# Designing a minibinder against a Bacteroidota leucine-rich repeat protein

A loop tyrosine, flanked by glycines and two positions from a phenylalanine, is the landmark of this site on a leucine-rich repeat (LRR) protein from Bacteroidota.

Target sequence: MNEKKFSKEEQKFWQRYFRIEKLEDIPQEWSILGGYGFGDDQTDEYIYFVSLRVPILREIILKESYVTDEGVKHMSVFEELKLLYLRKHKAITKKSIPYFNEMKSLESLNITKTNITLTDLHELLDNQNLREVFIDSEENEENILEKAFALKERMPNCNIYLDTCFTTENNGDPIDPIF

Starting minibinder, 67 residues: RRTFMERQILYEIYRQVQREFGGFPYAGENDEAAVRAAFVEKAKERGIKDPEAAFDELKKKVEDLLR

Predicted complex (target, then binder):
Amino acid sequence: MNEKKFSKEEQKFWQRYFRIEKLEDIPQEWSILGGYGFGDDQTDEYIYFVSLRVPILREIILKESYVTDEGVKHMSVFEELKLLYLRKHKAITKKSIPYFNEMKSLESLNITKTNITLTDLHELLDNQNLREVFIDSEENEENILEKAFALKERMPNCNIYLDTCFTTENNGDPIDPIF
Amino acid sequence: RRTFMERQILYEIYRQVQREFGGFPYAGENDEAAVRAAFVEKAKERGIKDPEAAFDELKKKVEDLLR
């Protein structure tokens, strides 16, 4: 059951970003949040307000927004979230990994150019629904191949993409996962 | 310019075309023209204003994500 009335702050958010004045006018299923490309302006509060009213959100694409680990926490409530693209979010750290593990519909996770390392994933990531993960290696990171292989053994249905954020090149040729 | 609901519909069409062709705006053996034609047809069916412009706008956004 959704709350039947907006707080004043909530009403201002929905009116400002979506021109929605009534709670019943909020679409209950979204295909996408974000997708505007470079310099997205979403904040943790933006995600929070959406999470209060929208039960089903299938894909989130944000690049270099203001979202932090707190915003990722709010994302963990969305039903059917299957794609999470969070490239260039330096305020997203290994503290988010437990939330990724809780996202039972999650199939695709892109955390390239975040403050999460392959070592962090090796230690903490375990989501059996994941089909692909994109992560950068660090210049001085040790045992990269061993860690990526261990991650593949833990999640055998998940393709591990290292130092790339795509599965195909512009000409349509596939980019192979490291494992 | 596009409303929130229009963008939801356009994203759905984009994903449908991407699945059908194996890529967007290019897809292996298919050139852009085939992908564009399929997108535009679906956009017209869904009542999207200016479907050719919608394709170009989305193409640019996808290319921006690639950088």
């Amino acid at each position: 059951m959704n709350e039947k009335k907006f707080s004043k702050e909530e009403q201002k958010f929905w009116q400002r970003y979506f021109r929605i004045e009534k709670l019943e006018d909020i679409p209950q299923e979204w295909s996408i949040l974000g997708g505007y490309g470079f310099g997205d302006d979403q904040t943790d509060e933006y995600i929070y307000f959406v999470s209060l009213r929208v039960p089903i959100l299938r894909e989130i694409i944000l690049k270099e927004s203001y979202v932090t680990d707190e915003g990722v926490k709010h994302m963990s409530v969305f039903e059917e979230l299957k794609l999470l693209y969070l490239r260039k979010h330096k305020a997203i750290t290994k503290k988010s990994i437990p939330y990724f593990n809780e996202m039972k519909s999650l199939e695709s996770l892109n955390i390239t150019k975040t403050n999460i390392t392959l070592t962090d994933l090796h230690e903490l990531l375990d989501n059996q629904n994941l089909r692909e993960v994109f992560i950068d290696s660090e210049e001085n990171e040790e045992n990269i191949l061993e860690k990526a292989f261990a991650l593949k053994e833990r999640m055998p249905n998940c393709n591990i993409y290292l130092d790339t954020c795509f599965t195909t090149e512009n000409n349509g040729d596939p980019i192979d996962p490291i494992f | 310019r596009r409303t929130f609901m229009e963008r939801q519909i356009l994203y759905e069409i984009y994903r449908q075309v991407q699945r059908e062709f194996g890529g967007f705006p290019y897809a292996g053996e298919n050139d852009e023209a085939a992908v564009r034609a399929a997108f535009v047809e679906k956009a017209k069916e869904r009542g999207i204003k200016d479907p050719e412009a919608a394709f170009d706008e989305l193409k640019k956004k996808v290319e921006d994500l690639l950088r």

That tyrosine is target Tyr36, and the starting binder meets the site with its first and third helices. All structures and binding outcomes here are computed predictions, with no experiment behind them. Each candidate mutates the best design so far.

## 1. Gly23Gln

Let's talk about Gly23Gln, at a binder loop position with no lasting target contact. It makes little difference to predicted binding and is set aside. The glutamine only grazes target Thr168, Glu169 and Gly172, probably too lightly to matter.

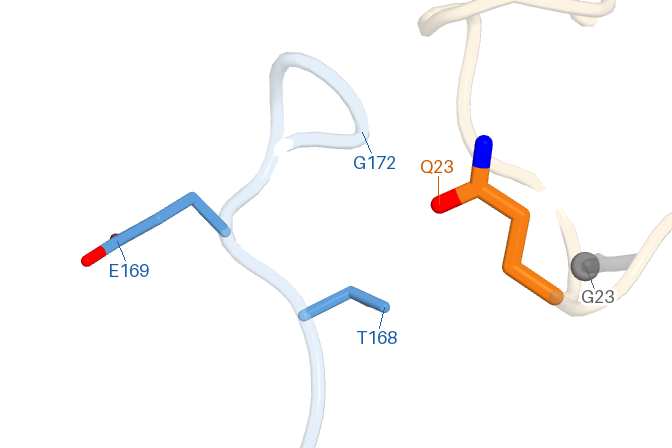
Gly23Gln, with the old residue in gray, the new in orange, and target Thr168, Glu169 and Gly172 in blue. Here and below, any dashes link polar atoms that lie close in one sampled model; some don't hold up in repeat predictions, and the text doesn't count them.

## 2. Arg7Leu

Arg7Leu replaces a first-helix arginine that rests against target Tyr36. The mutant looks like an improvement in the prediction and is carried forward. Leucine touches target Tyr36, Gly37 and Phe38, and a compact nonpolar side chain may suit this aromatic loop better than a long, charged one.

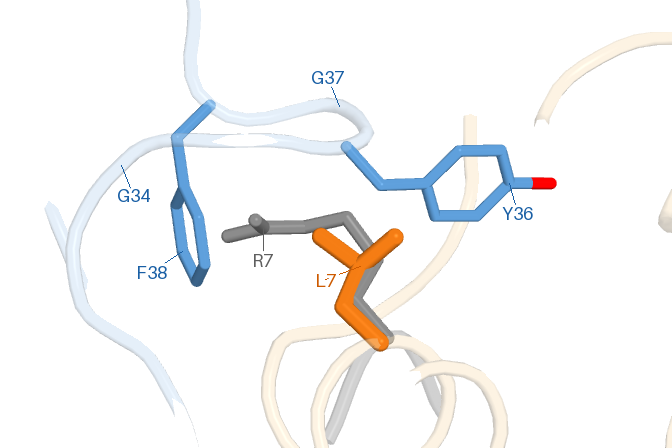
Arg7Leu beside target Gly34, Tyr36, Gly37 and Phe38.

## 3. Leu66Gln

Leu66Gln changes a third-helix residue that leans on target Phe166. The modelled grip tightens, and the mutation is kept. Glutamine has the same partner, so the contacts do not explain the gain, though an amide may better suit a partly exposed helix end.

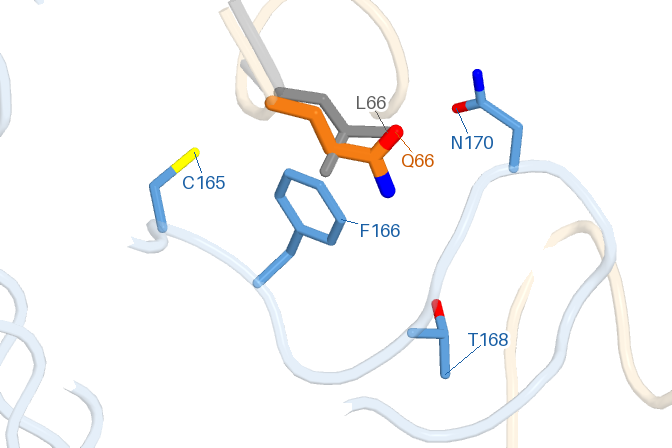
Leu66Gln beside target Cys165, Phe166, Thr168 and Asn170.

## 4. Gln66Tyr

Gln66Tyr puts an aromatic ring at that same position against target Phe166. Judged against the best design so far, it diminishes predicted binding, so glutamine stays. The binder shifts and the tyrosine meets target Pro177 instead. Binder Tyr11 leaves target Ser31, and binder Arg67 loses a backbone hydrogen bond to target Arg87, suggesting that the ring fits the earlier pose poorly.

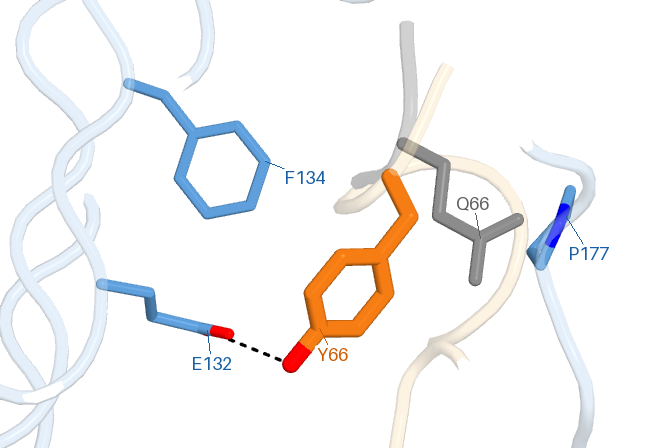
Gln66Tyr with target Glu132, Phe134 and Pro177, the old binder overlaid on the new pose.

## 5. Tyr11His and Gly23Gln

Tyr11His alters a first-helix residue that touches target Ser31, Ile32 and Ile61 and hydrogen-bonds to Glu59, while Gly23Gln revisits the unengaged loop position. Swapped into the best design so far, the pair greatly boosts predicted binding, and both are kept.

The histidine hydrogen-bonds to target Tyr36 as well as Glu59, and the glutamine to target Thr168. Binder Lys60 and Asp64 also reach target Phe38. The smaller ring may let the binder settle closer. Gly23Gln was neutral earlier, which hints at the histidine, but neither is tested alone in this background.

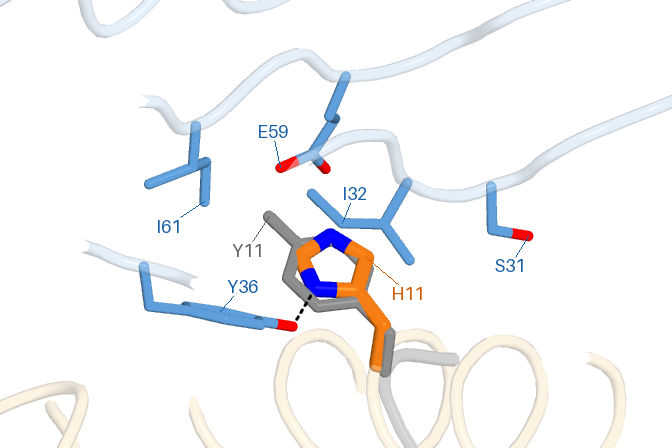
Tyr11His among target Ser31, Ile32, Tyr36, Glu59 and Ile61.

## 6. Lys61Trp

Consider Lys61Trp, where the third-helix lysine lies against target Tyr36 and Phe38. Predicted binding stays about the same, and lysine is retained. Tryptophan touches target Gly35, Tyr36 and Ile61. Binder Leu7 regains contact with the target's aromatic loop while binder His11 loses target Ser31 and Tyr36, so gains and losses may cancel.

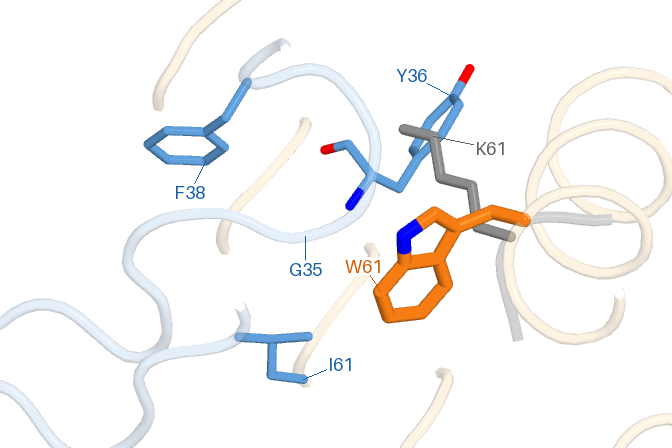
Lys61Trp beside target Gly35, Tyr36, Phe38 and Ile61.

## 7. His11Leu and Lys61Arg

His11Leu removes the ring that bonds to target Tyr36 and Glu59, and Lys61Arg changes the residue against target Tyr36 and Phe38. This mutant looks like a large step backward in the prediction and is dropped. No reliable pose emerges. Leucine's inability to make those hydrogen bonds is a plausible cause, but the arginine could contribute.

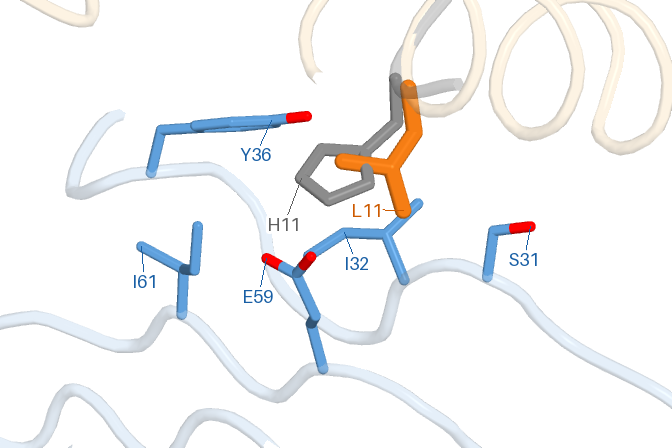
His11Leu overlaid on the earlier design's pose, with target Ser31, Ile32, Tyr36, Glu59 and Ile61.

## 8. Gln66Leu

Gln66Leu restores the starting residue beside target Phe166. The computed grip loosens sharply, and glutamine stays. The variant cannot be placed with confidence, so no contacts explain the loss, but its direction agrees with candidate 3.

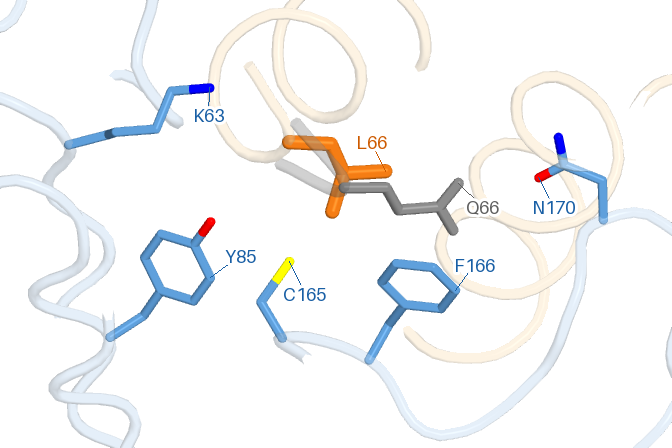
Gln66Leu overlaid on the earlier design's pose, with target Lys63, Tyr85, Cys165, Phe166 and Asn170.

## 9. His11Met and Leu58Ala

His11Met replaces the link to target Tyr36 and Glu59, and Leu58Ala shortens a third-helix side chain that also touches Tyr36. Compared with the best design so far, the pair gives much weaker predicted binding and is discarded. Its pose is uncertain. Losing both polar and nonpolar contact around target Tyr36 may be responsible, though the two effects cannot be separated.

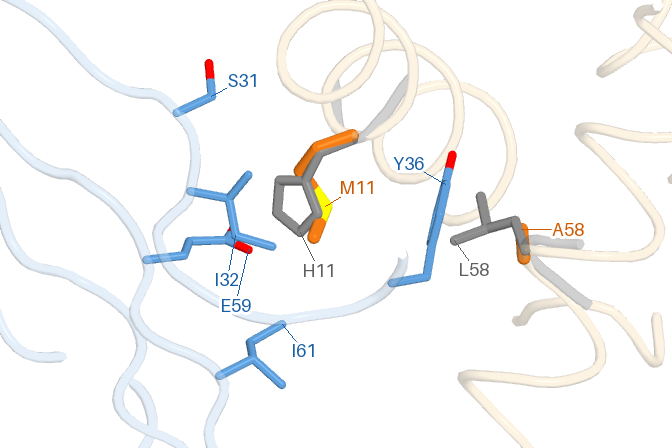
The His11Met and Leu58Ala candidate, with target Ser31, Ile32, Tyr36, Glu59 and Ile61.

## 10. Arg67Trp

Arg67Trp changes the binder's last residue, which makes backbone hydrogen bonds to target Arg87 and Lys88. The swap impairs predicted binding and is not kept. The bonds now go to target Lys63 and Lys88. Binder Tyr14 loses target Tyr36, and binder Lys60 and Lys61 lose target Phe38, so a bulky terminal ring may disturb packing farther away.

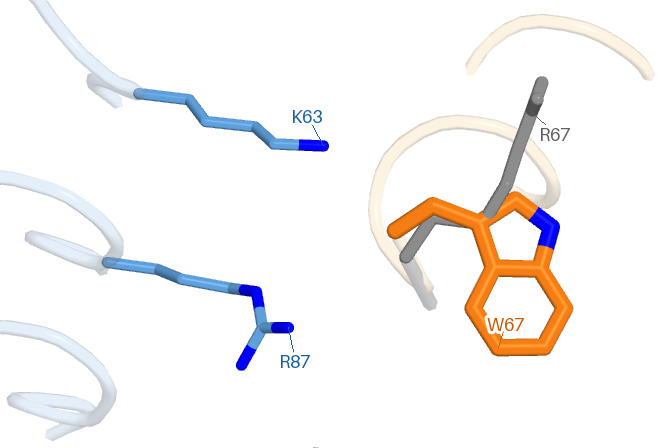
Arg67Trp beside target Lys63 and Arg87.

## 11. Lys61Ala and Gln66Leu

Let's turn to Lys61Ala, which trims a contact with target Tyr36 and Phe38, paired with Gln66Leu beside target Phe166. Together they hurt predicted binding, and neither is kept. In a shifted pose, alanine retains only target Tyr36 and leucine moves to target Pro177. Target Phe38 gains binder Leu7 but loses binder Lys60 and Asp64, which may be a poor trade. Why the loss is milder than with Gln66Leu alone is unclear.

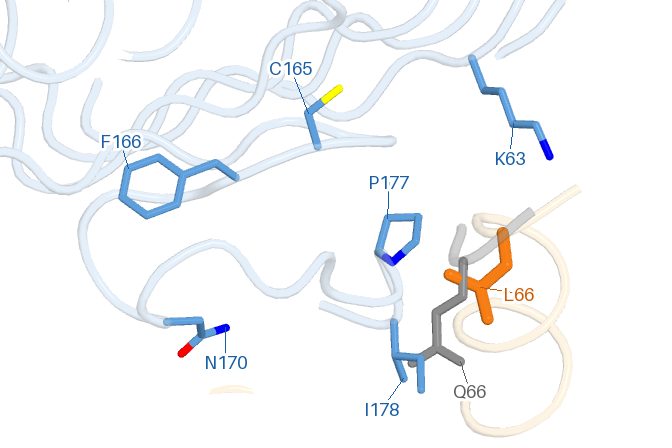
Gln66Leu with target Lys63, Cys165, Phe166, Asn170, Pro177 and Ile178.

## 12. Arg15Gln

Arg15Gln neutralizes a first-helix residue that forms a salt bridge with target Glu59. Honestly, the mutant looks like a major step backward in predicted binding, so arginine stays. Glutamine still hydrogen-bonds to the glutamate, but a neutral amide probably cannot replace the charge pairing. Despite new contacts from binder Leu7 and Leu65, binder Tyr14 loses target Tyr36, and binder Lys60 and Lys61 lose target Phe38.

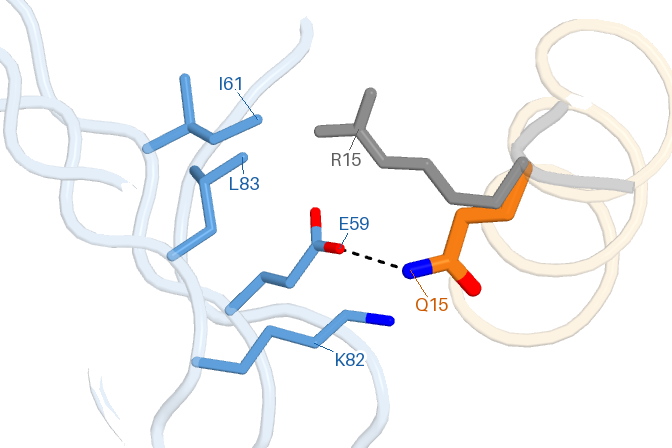
Arg15Gln beside target Glu59, Ile61, Lys82 and Leu83.

## 13. Arg15Tyr and Gln66Tyr

Arg15Tyr replaces the salt-bridge partner of target Glu59, and Gln66Tyr the neighbor of target Phe166. The modelled grip loosens greatly, and both are rejected. No dependable pose is found. Other candidates show a cost both for removing this charge and for this second mutation, so each may contribute.

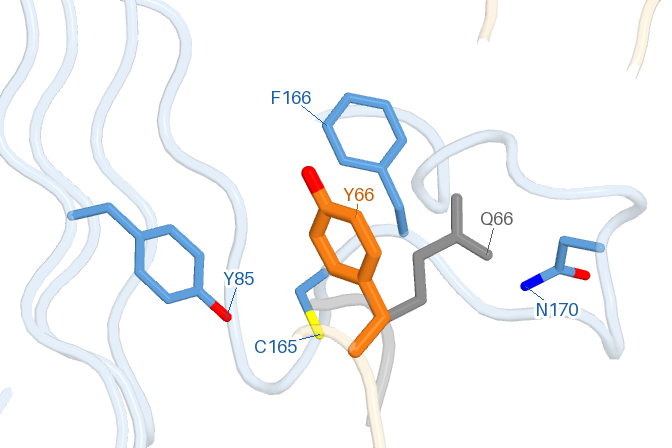
Gln66Tyr with target Tyr85, Cys165, Phe166 and Asn170.

## 14. Tyr26Trp

Tyr26Trp enlarges a binder loop residue lying against target Asn170 and Asn171. Set against the best design so far, it reduces expected binding, and tyrosine stays. Tryptophan finds no stable partner, perhaps because it fits this target loop poorly. Binder Val62 gains target Tyr36, but binder Arg15 packs less against target Glu59, and binder Lys60 and Asp64 leave target Phe38.

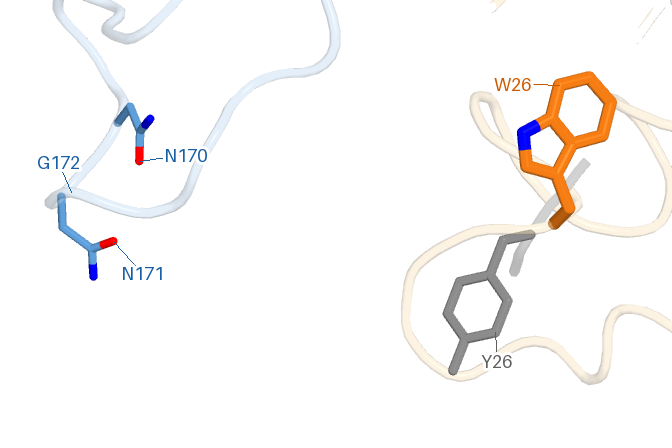
Tyr26Trp beside target Asn170, Asn171 and Gly172.

## 15. Tyr14Lys

Tyr14Lys replaces a first-helix ring that rests on target Tyr36. Introduced into the best design so far, it severely impairs predicted binding and is dropped. There is no trustworthy pose to inspect, but a flexible, charged chain is probably a poor substitute for contact between aromatic rings.

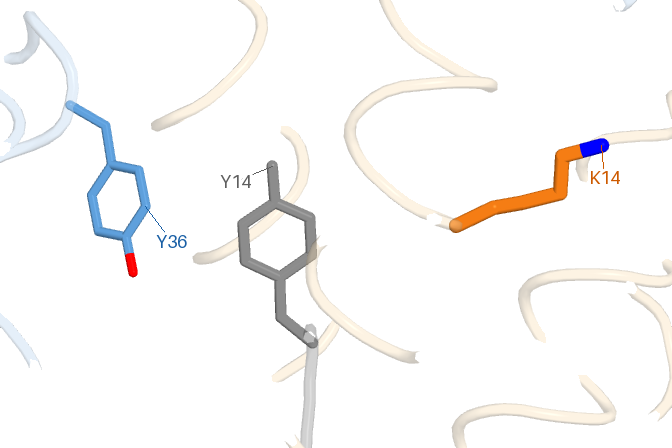
Tyr14Lys overlaid on the earlier design's pose, with target Tyr36.

## 16. Glu12Leu

Take Glu12Leu, at a first-helix glutamate that hydrogen-bonds to target Ser31. It badly hurts predicted binding, so glutamate stays. The binder's placement is unresolved. Leucine's side chain cannot accept a hydrogen bond, which may leave the serine without a partner.

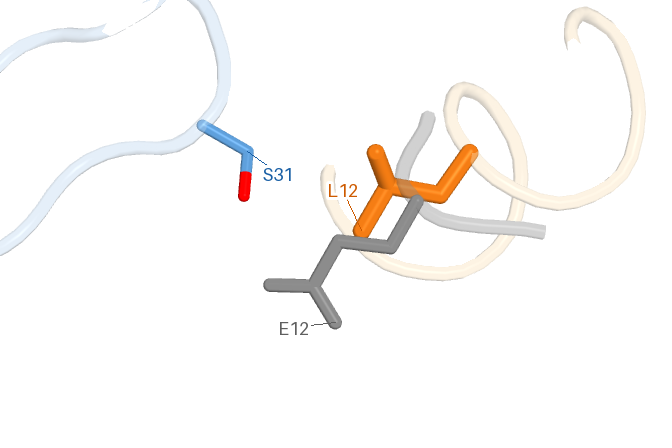
Glu12Leu with target Ser31.

## 17. Gly28Trp and Lys61Leu

Gly28Trp adds bulk where the binder loop just brushes target Asn171, and Lys61Leu alters the contact with target Tyr36 and Phe38. The predicted grip loosens, and neither is adopted. Tryptophan makes no lasting contact, leucine keeps only target Tyr36, and binder Tyr26 gains target Thr168. Binder Lys60 and Asp64 also leave target Phe38. Uncovering that ring may explain the loss, though either mutation could be responsible.

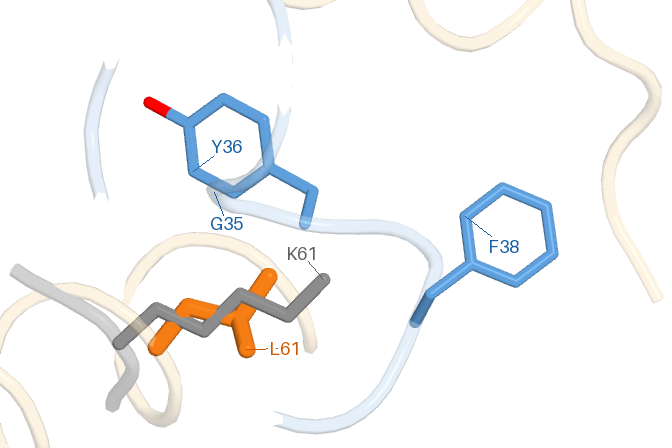
Lys61Leu beside target Gly35, Tyr36 and Phe38.

## The final design

The best design overall is candidate 5, carrying Arg7Leu, Tyr11His, Gly23Gln and Leu66Gln. It has a confidently modelled interface and is predicted to bind far better than the start.

Final sequence: RRTFMELQILHEIYRQVQREFGQFPYAGENDEAAVRAAFVEKAKERGIKDPEAAFDELKKKVEDLQR

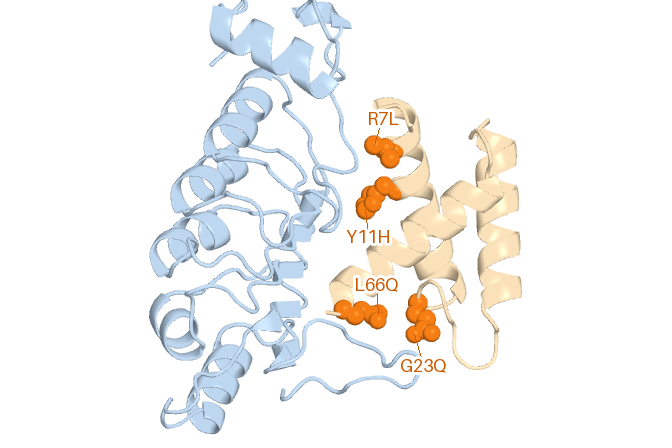
The final complex, with the target in pale blue, the binder in pale orange and side chains that differ from the start as orange spheres.

## What this target wants from a binder

The predictions favor a first helix with specific polar partners: histidine at position 11 between target Tyr36 and Glu59, arginine at 15 for target Glu59, and glutamate at 12 for target Ser31. Binder Phe4 and Gln8 extend this face to target Trp30, though neither is varied.

They also favor keeping the target's aromatic loop covered. Binder Tyr14, Leu58, Lys61 and Leu65 surround target Tyr36, while binder Lys60, Lys61 and Asp64 lie against target Phe38, contacts that weaker candidates repeatedly lose. Leucine is preferred to arginine at binder position 7, although its loop contacts do not persist in the final model.

At the edges, the favored binder residues are Gln66 against target Phe166 and Tyr26 against target Asn170 and Asn171. Binder Gln23 bonds to target Thr168, but its separate value is unproven. The predictions argue against removing the first helix's polar partners or its ring at 14, against leucine or tyrosine at 66, and against tryptophan at 26 or 67.